User: The target is methionine--tRNA ligase: MTFEEILPGLKDKKKYVRTGWGGAENYVQLFDTIEQNGVALEVTPYFLINVSGEGEGFSMWSPTACDVLATDWVEVHD

The starting minibinder is: SLQQNNETIKALIAVFEMYRDARHQRTVSRFQQVVDNLEDIYYVFRDDLPVDDYLLDELKDLLDDHKAILAEMKANQ

The predicted pose of the binder on its target:
């Protein structure tokens, strides 16, 4: 799938990954909440990337030119 | 194709409008990365891909907005 094809699913908080990422990248997902003192607060949407290995967990993500033009996006299912 | 590239730019504008609006996630280093990515994307579409001029102009305005925000953030450090 292309980036524009996955964007509606991203806005629906579905998980996506590029098959060409040969590393620790597990998926990109949209978030619109943060936790403060155990309470979820609504915020403007942002993307996080989930990664494995050193630096494991979520990091801020923005698309690169390669990501925007990529055709190897796939949905990740739990 | 022109049509495909136009749809891609529309998707990009929606994404980077989210970053422009996402004040809770902005540090100088994180937002610098967003601006650098957007700038690289802009030049790829400007120089290498056919797109409608109005979409490229909109992307450029968005890039300029992000640069202005980044400059304000750096001035307030």
């Amino acid at each position: 799938m292309t980036f524009e094809e996955i964007l509606p699913g991203l806005k629906d908080k579905k998980k996506y990954v590029r098959t060409g990422w040969g590393g620790a990248e597990n998926y990109v997902q949209l978030f619109d909440t943060i936790e403060q003192n155990g309470v979820a607060l609504e915020v403007t949407p942002y993307f996080l990337i989930n990664v494995s290995g050193e630096g494991e967990g979520f990091s801020m993500w923005s698309p690169t030119a390669c990501d925007v033009l990529a055709t190897d996006w796939v949905e990740v299912h739990d | 194709s022109l049509q495909q590239n136009n749809e891609t730019i529309k998707a990009l504008i929606a994404v980077f409008e989210m970053y422009r609006d996402a004040r809770h996630q902005r540090t100088v280093s994180r937002f610098q990365q967003v601006v650098d990515n957007l700038e690289d994307i802009y030049y790829v579409f400007r120089d290498d891909l056919p797109v409608d001029d109005y979409l490229l102009d909109e992307l450029k305005d968005l890039l300029d907005d992000h640069k202005a925000i980044l400059a304000e953030m750096k001035a307030n450090q």

All structures and binding outcomes here are predictions from a modelled interface, not measurements. What does changing binder histidine 24 to arginine do?

Advisor: Predicted binding is about the same, so the starting design remains the parent, the best design so far. In a binder loop, His24 rests against target Val43, Thr44 and Tyr46 and hydrogen-bonds to Thr44. Arg24 only grazes Val43, which suggests those contacts are dispensable.

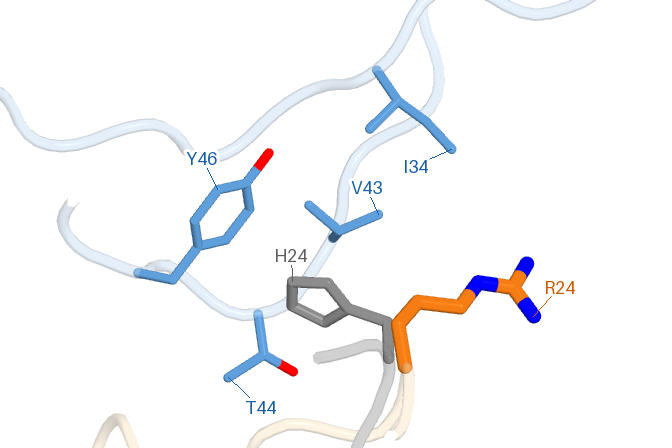
Histidine 24 to arginine, with the old side chain gray, the new one orange, and target Ile34, Val43, Thr44 and Tyr46 blue. These views use one predicted model apiece and draw its polar contacts as dashes; the description keeps to bonds found in a majority of the models.

User: What about isoleucine 41 to tryptophan?

Advisor: The modelled interface deteriorates sharply. Ile41, on the binder's second helix, fits against target Thr64, Ala65 and Val68. The variant cannot be placed reliably, perhaps because the large ring has no room there.

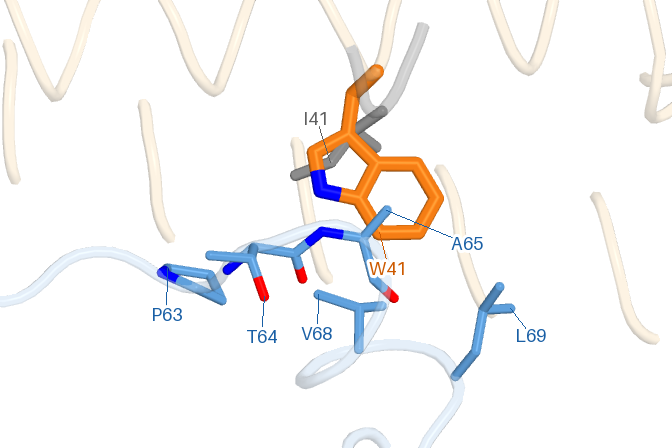
Isoleucine 41 to tryptophan, with target Thr64, Ala65 and Val68.

User: And glutamine 33 to aspartate?

Advisor: It scores level with the parent. Both versions of this second-helix residue only brush target Ser62, so there seems little to gain or lose.

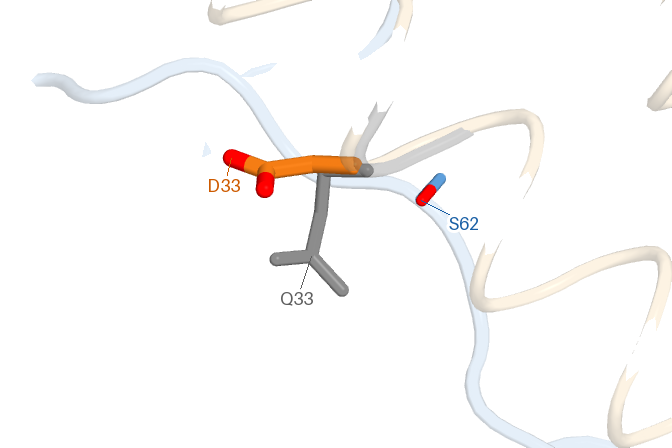
Glutamine 33 to aspartate, with target Ser62.

User: How does tyrosine 19 to serine fare?

Advisor: Predicted binding is far weaker. Tyr19, on the binder's first helix, lies against target Phe47 and Ser62 and hydrogen-bonds to the backbone of Trp61 and Ser62. Small, polar serine probably cannot cover that surface, and no dependable binding arrangement emerges.

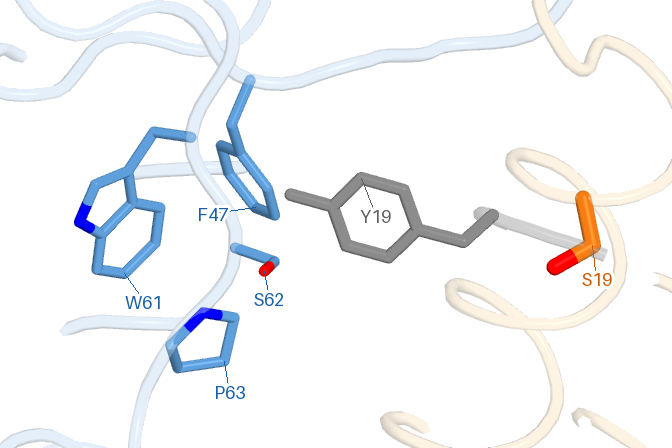
Tyrosine 19 to serine, overlaid on the parent's pose, with target Phe47, Trp61 and Ser62.

User: And tyrosine 19 to asparagine?

Advisor: This variant also scores far below the parent, and its placement is uncertain. Asparagine can form hydrogen bonds, but likely lacks both tyrosine's reach to the target backbone and a nonpolar surface to bury.

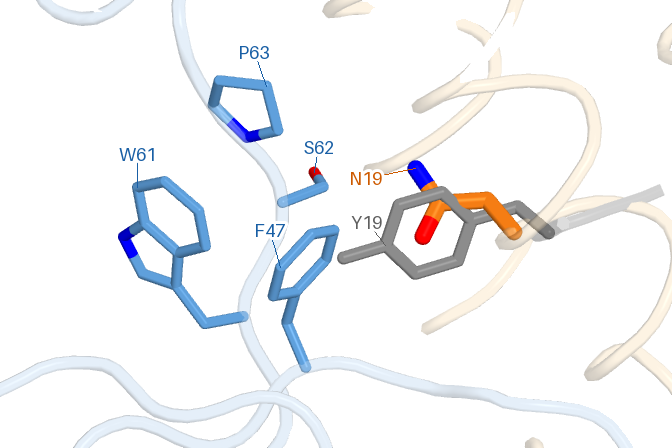
Tyrosine 19 to asparagine, with target Phe47, Trp61, Ser62 and Pro63.

User: What happens with glutamine 25 to asparagine?

Advisor: Predicted binding hardly changes. Gln25, in the binder loop, touches target Tyr46 and Met60, while the shorter Asn25 holds no lasting contact. Neighbouring His24 also loses a hydrogen bond to target Thr44, so this loop again appears tolerant.

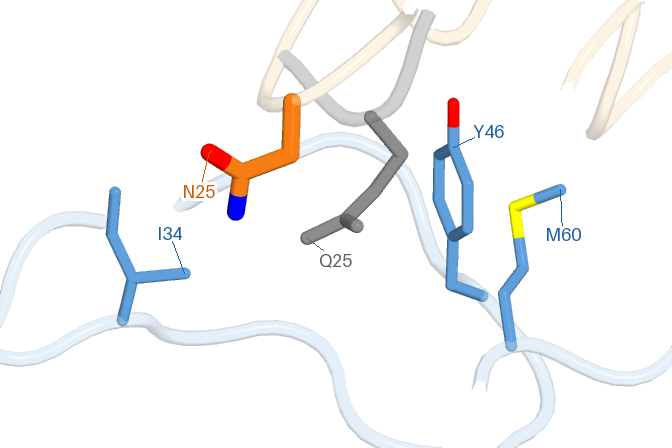
Glutamine 25 to asparagine, with target Ile34, Tyr46 and Met60.

User: What about asparagine 37 to leucine?

Advisor: The replacement is predicted to destabilize the complex greatly. From the second helix, Asn37 hydrogen-bonds to target Ser62 and the backbone of Ser62 and Pro63, while nestling against Pro63 and Thr64. Leucine is similar in size but its side chain cannot make those bonds, which may explain why the variant has no well-defined placement.

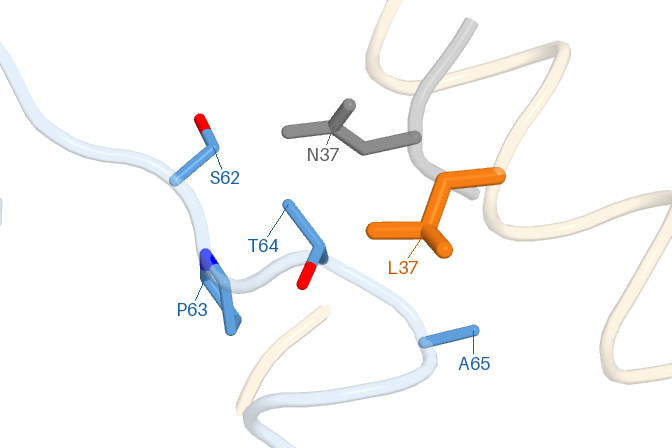
Asparagine 37 to leucine, with target Ser62, Pro63 and Thr64.

User: And isoleucine 41 to arginine?

Advisor: Predicted binding is much weaker, with no trustworthy model of the complex. Long, charged arginine presumably suits the patch around target Ala65 and Val68 poorly. Together with tryptophan, it suggests a need for a compact hydrophobic side chain.

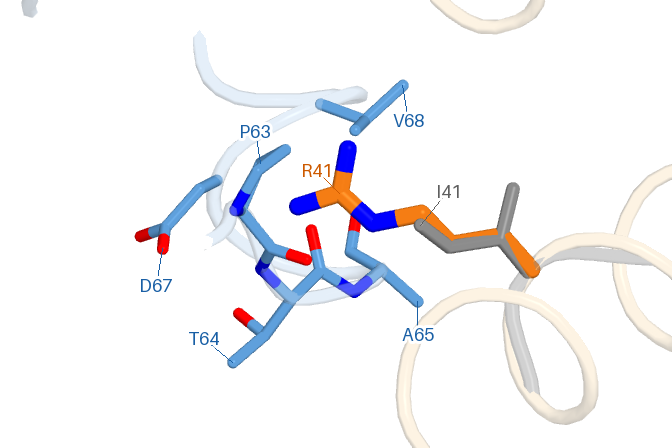
Isoleucine 41 to arginine, overlaid on the parent's pose, with target Thr64, Ala65 and Val68.

User: What does tyrosine 19 to proline do?

Advisor: It scores about the same as the parent and is not kept. Pro19 meets target Thr44 instead of Phe47, Trp61 and Ser62. Binder Met18 leaves target Pro45 and Phe47, while binder Phe45 gains target Leu69. Proline usually strains a helix, and although a shifted fit may compensate, the contacts do not clearly explain this tolerance.

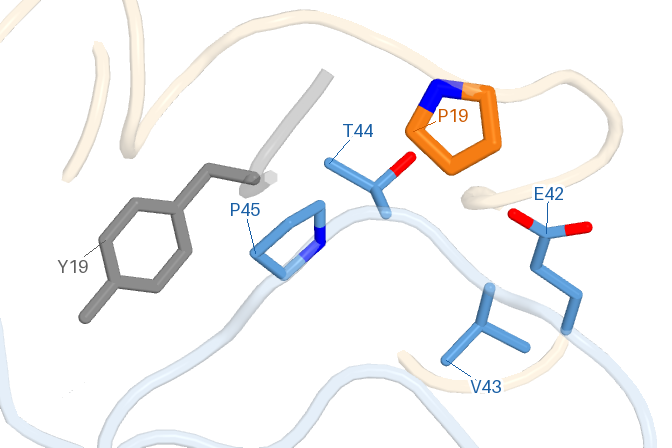
Tyrosine 19 to proline, with the parent overlaid on the new pose beside target Val43, Thr44 and Pro45.

User: How about valine 15 to tryptophan?

Advisor: The modelled interface deteriorates. Val15, on the first helix, sits among target Phe3, Leu7, Phe47 and Pro63. Trp15 trades Pro63 for Leu10, while binder Phe45 and Leu49 lose target Val68 and Leu69, and binder His24 loses its bond to the target Thr44 backbone. The extra bulk may lever the binder away.

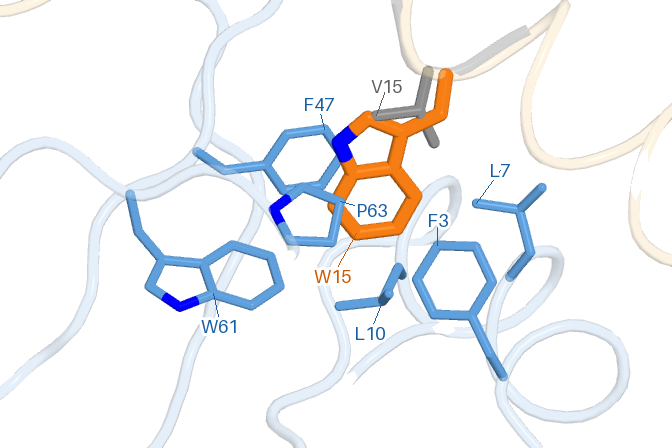
Valine 15 to tryptophan, with target Phe3, Leu7, Leu10, Phe47 and Pro63.

User: And alanine 14 to glutamate?

Advisor: Predicted binding is stronger, and this variant becomes the parent. Ala14, on the first helix, scarcely reaches target Lys11. Glu14 forms a salt bridge with that lysine and leans on target Leu7. The added reach and opposite charge plausibly outweigh the lost contact between binder Phe45 and target Val68.

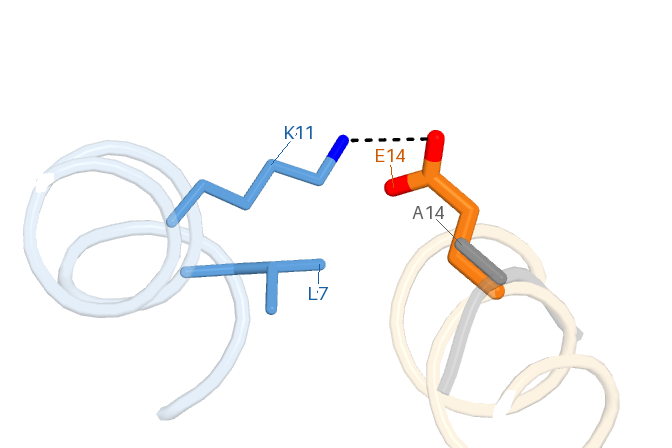
Alanine 14 to glutamate, with target Leu7 and Lys11.

User: What about glutamine 4 to methionine?

Advisor: It scores below the new parent. Gln4, early in the first helix, hydrogen-bonds to target Glu4, whereas Met4 touches target Leu69. Binder Ala11 and Glu14 also lose contact with target Glu4 and Leu7, respectively, so the polar link may help seat this helix.

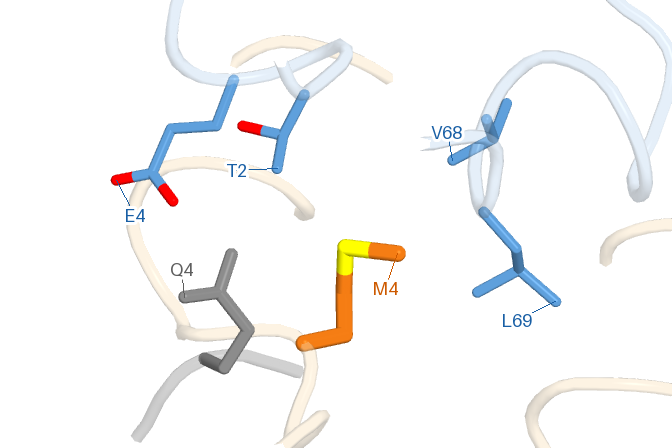
Glutamine 4 to methionine, with target Thr2, Glu4, Val68 and Leu69.

User: How does leucine 12 to threonine fare?

Advisor: The modelled interface improves, so Thr12 joins Glu14 in the parent. Leu12, on the first helix, presses against target Val68, while the smaller, more polar threonine only skims target Phe3 and Val68. These contacts do not explain the gain.

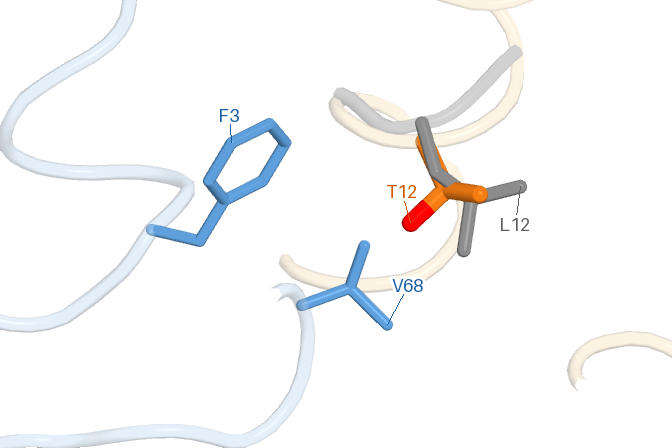
Leucine 12 to threonine, with target Phe3 and Val68.

User: And tyrosine 19 to methionine?

Advisor: This replacement is predicted to stabilize the complex and is carried forward. In the current parent, Tyr19 contacts target Phe47, Trp61, Ser62 and Pro63 and hydrogen-bonds to the Trp61 backbone. Met19 keeps only Ser62 and Pro63, and binder His24 loses its packing against target Thr44. A flexible, nonpolar chain may settle here more easily than the ring, while covering surface that serine and asparagine cannot.

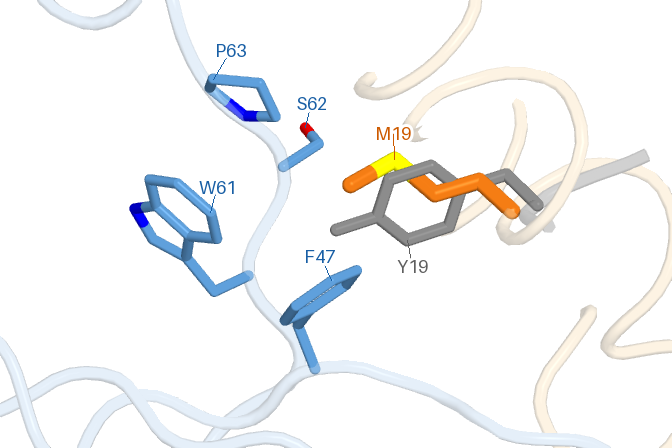
Tyrosine 19 to methionine, with target Phe47, Trp61, Ser62 and Pro63.

User: What happens with alanine 11 to leucine?

Advisor: Predicted binding is weaker. Ala11, on the first helix, tucks against target Phe3 and Glu4, while Leu11 contacts Glu4 and Leu7. Binder Met18 gains target Leu30, but binder Glu14 loses its packing against target Leu7 and Lys11, suggesting that leucine crowds it.

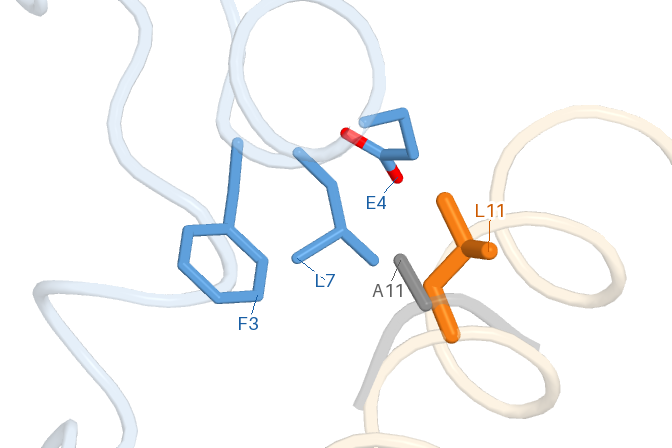
Alanine 11 to leucine, with target Phe3, Glu4 and Leu7.

User: And phenylalanine 16 to arginine?

Advisor: The variant scores far below the parent. Phe16, on the first helix, lies against target Pro63, a favorable pairing of aromatic and proline rings. Charged arginine probably cannot reproduce it, and the binder's position becomes uncertain.

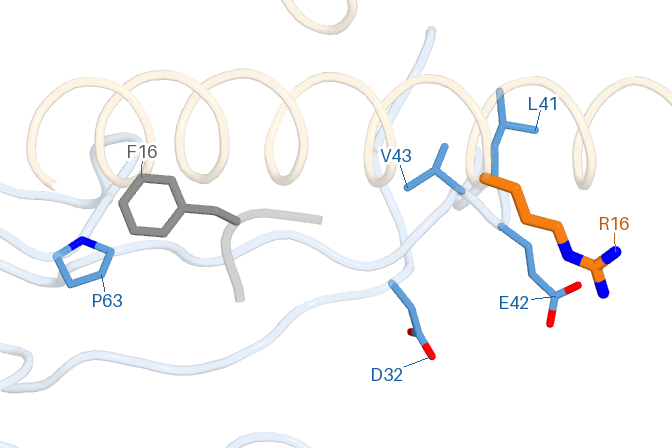
Phenylalanine 16 to arginine, overlaid on the parent's pose, with target Asp32, Leu41, Glu42, Val43 and Pro63.

User: Which design is best overall, and what does this target want from a binder?

Advisor: The best combines alanine 14 to glutamate, leucine 12 to threonine and tyrosine 19 to methionine. It scores far above the start, with a confidently modelled interface.

Its sequence is: SLQQNNETIKATIEVFEMMRDARHQRTVSRFQQVVDNLEDIYYVFRDDLPVDDYLLDELKDLLDDHKAILAEMKANQ

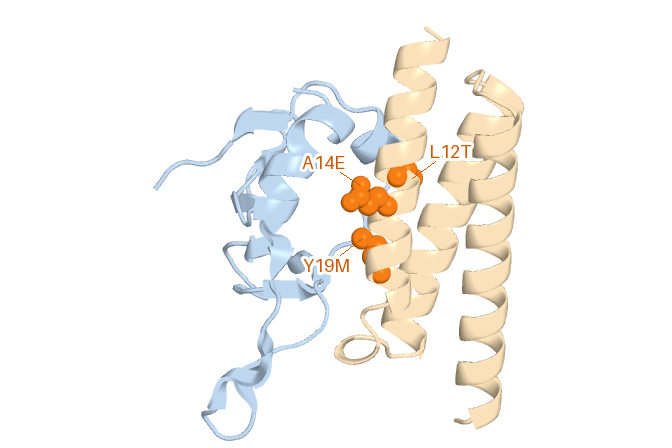
The final complex, with the target pale blue, the binder pale orange, and side chains that differ from the start as orange spheres.

The predictions favor a closely fitted nonpolar centre: binder Val15 among target Phe3, Leu7, Phe47 and Pro63, aromatic Phe16 and flexible Met19 against target Pro63, and compact Ile41 against target Thr64, Ala65 and Val68. They also favor matched polar partners, with binder Asn37 bonding to target Ser62 and the nearby backbone, and acidic Glu14 pairing with target Lys11. Elsewhere on the binder, glutamine is preferred to methionine at position 4, and threonine to leucine at 12, while positions 24, 25 and 33 tolerate the replacements tried.

The binder changes they disfavor are extra bulk at 11, 15 or 41, arginine at 16 or 41, short polar side chains at 19, and loss of hydrogen bonding at 37.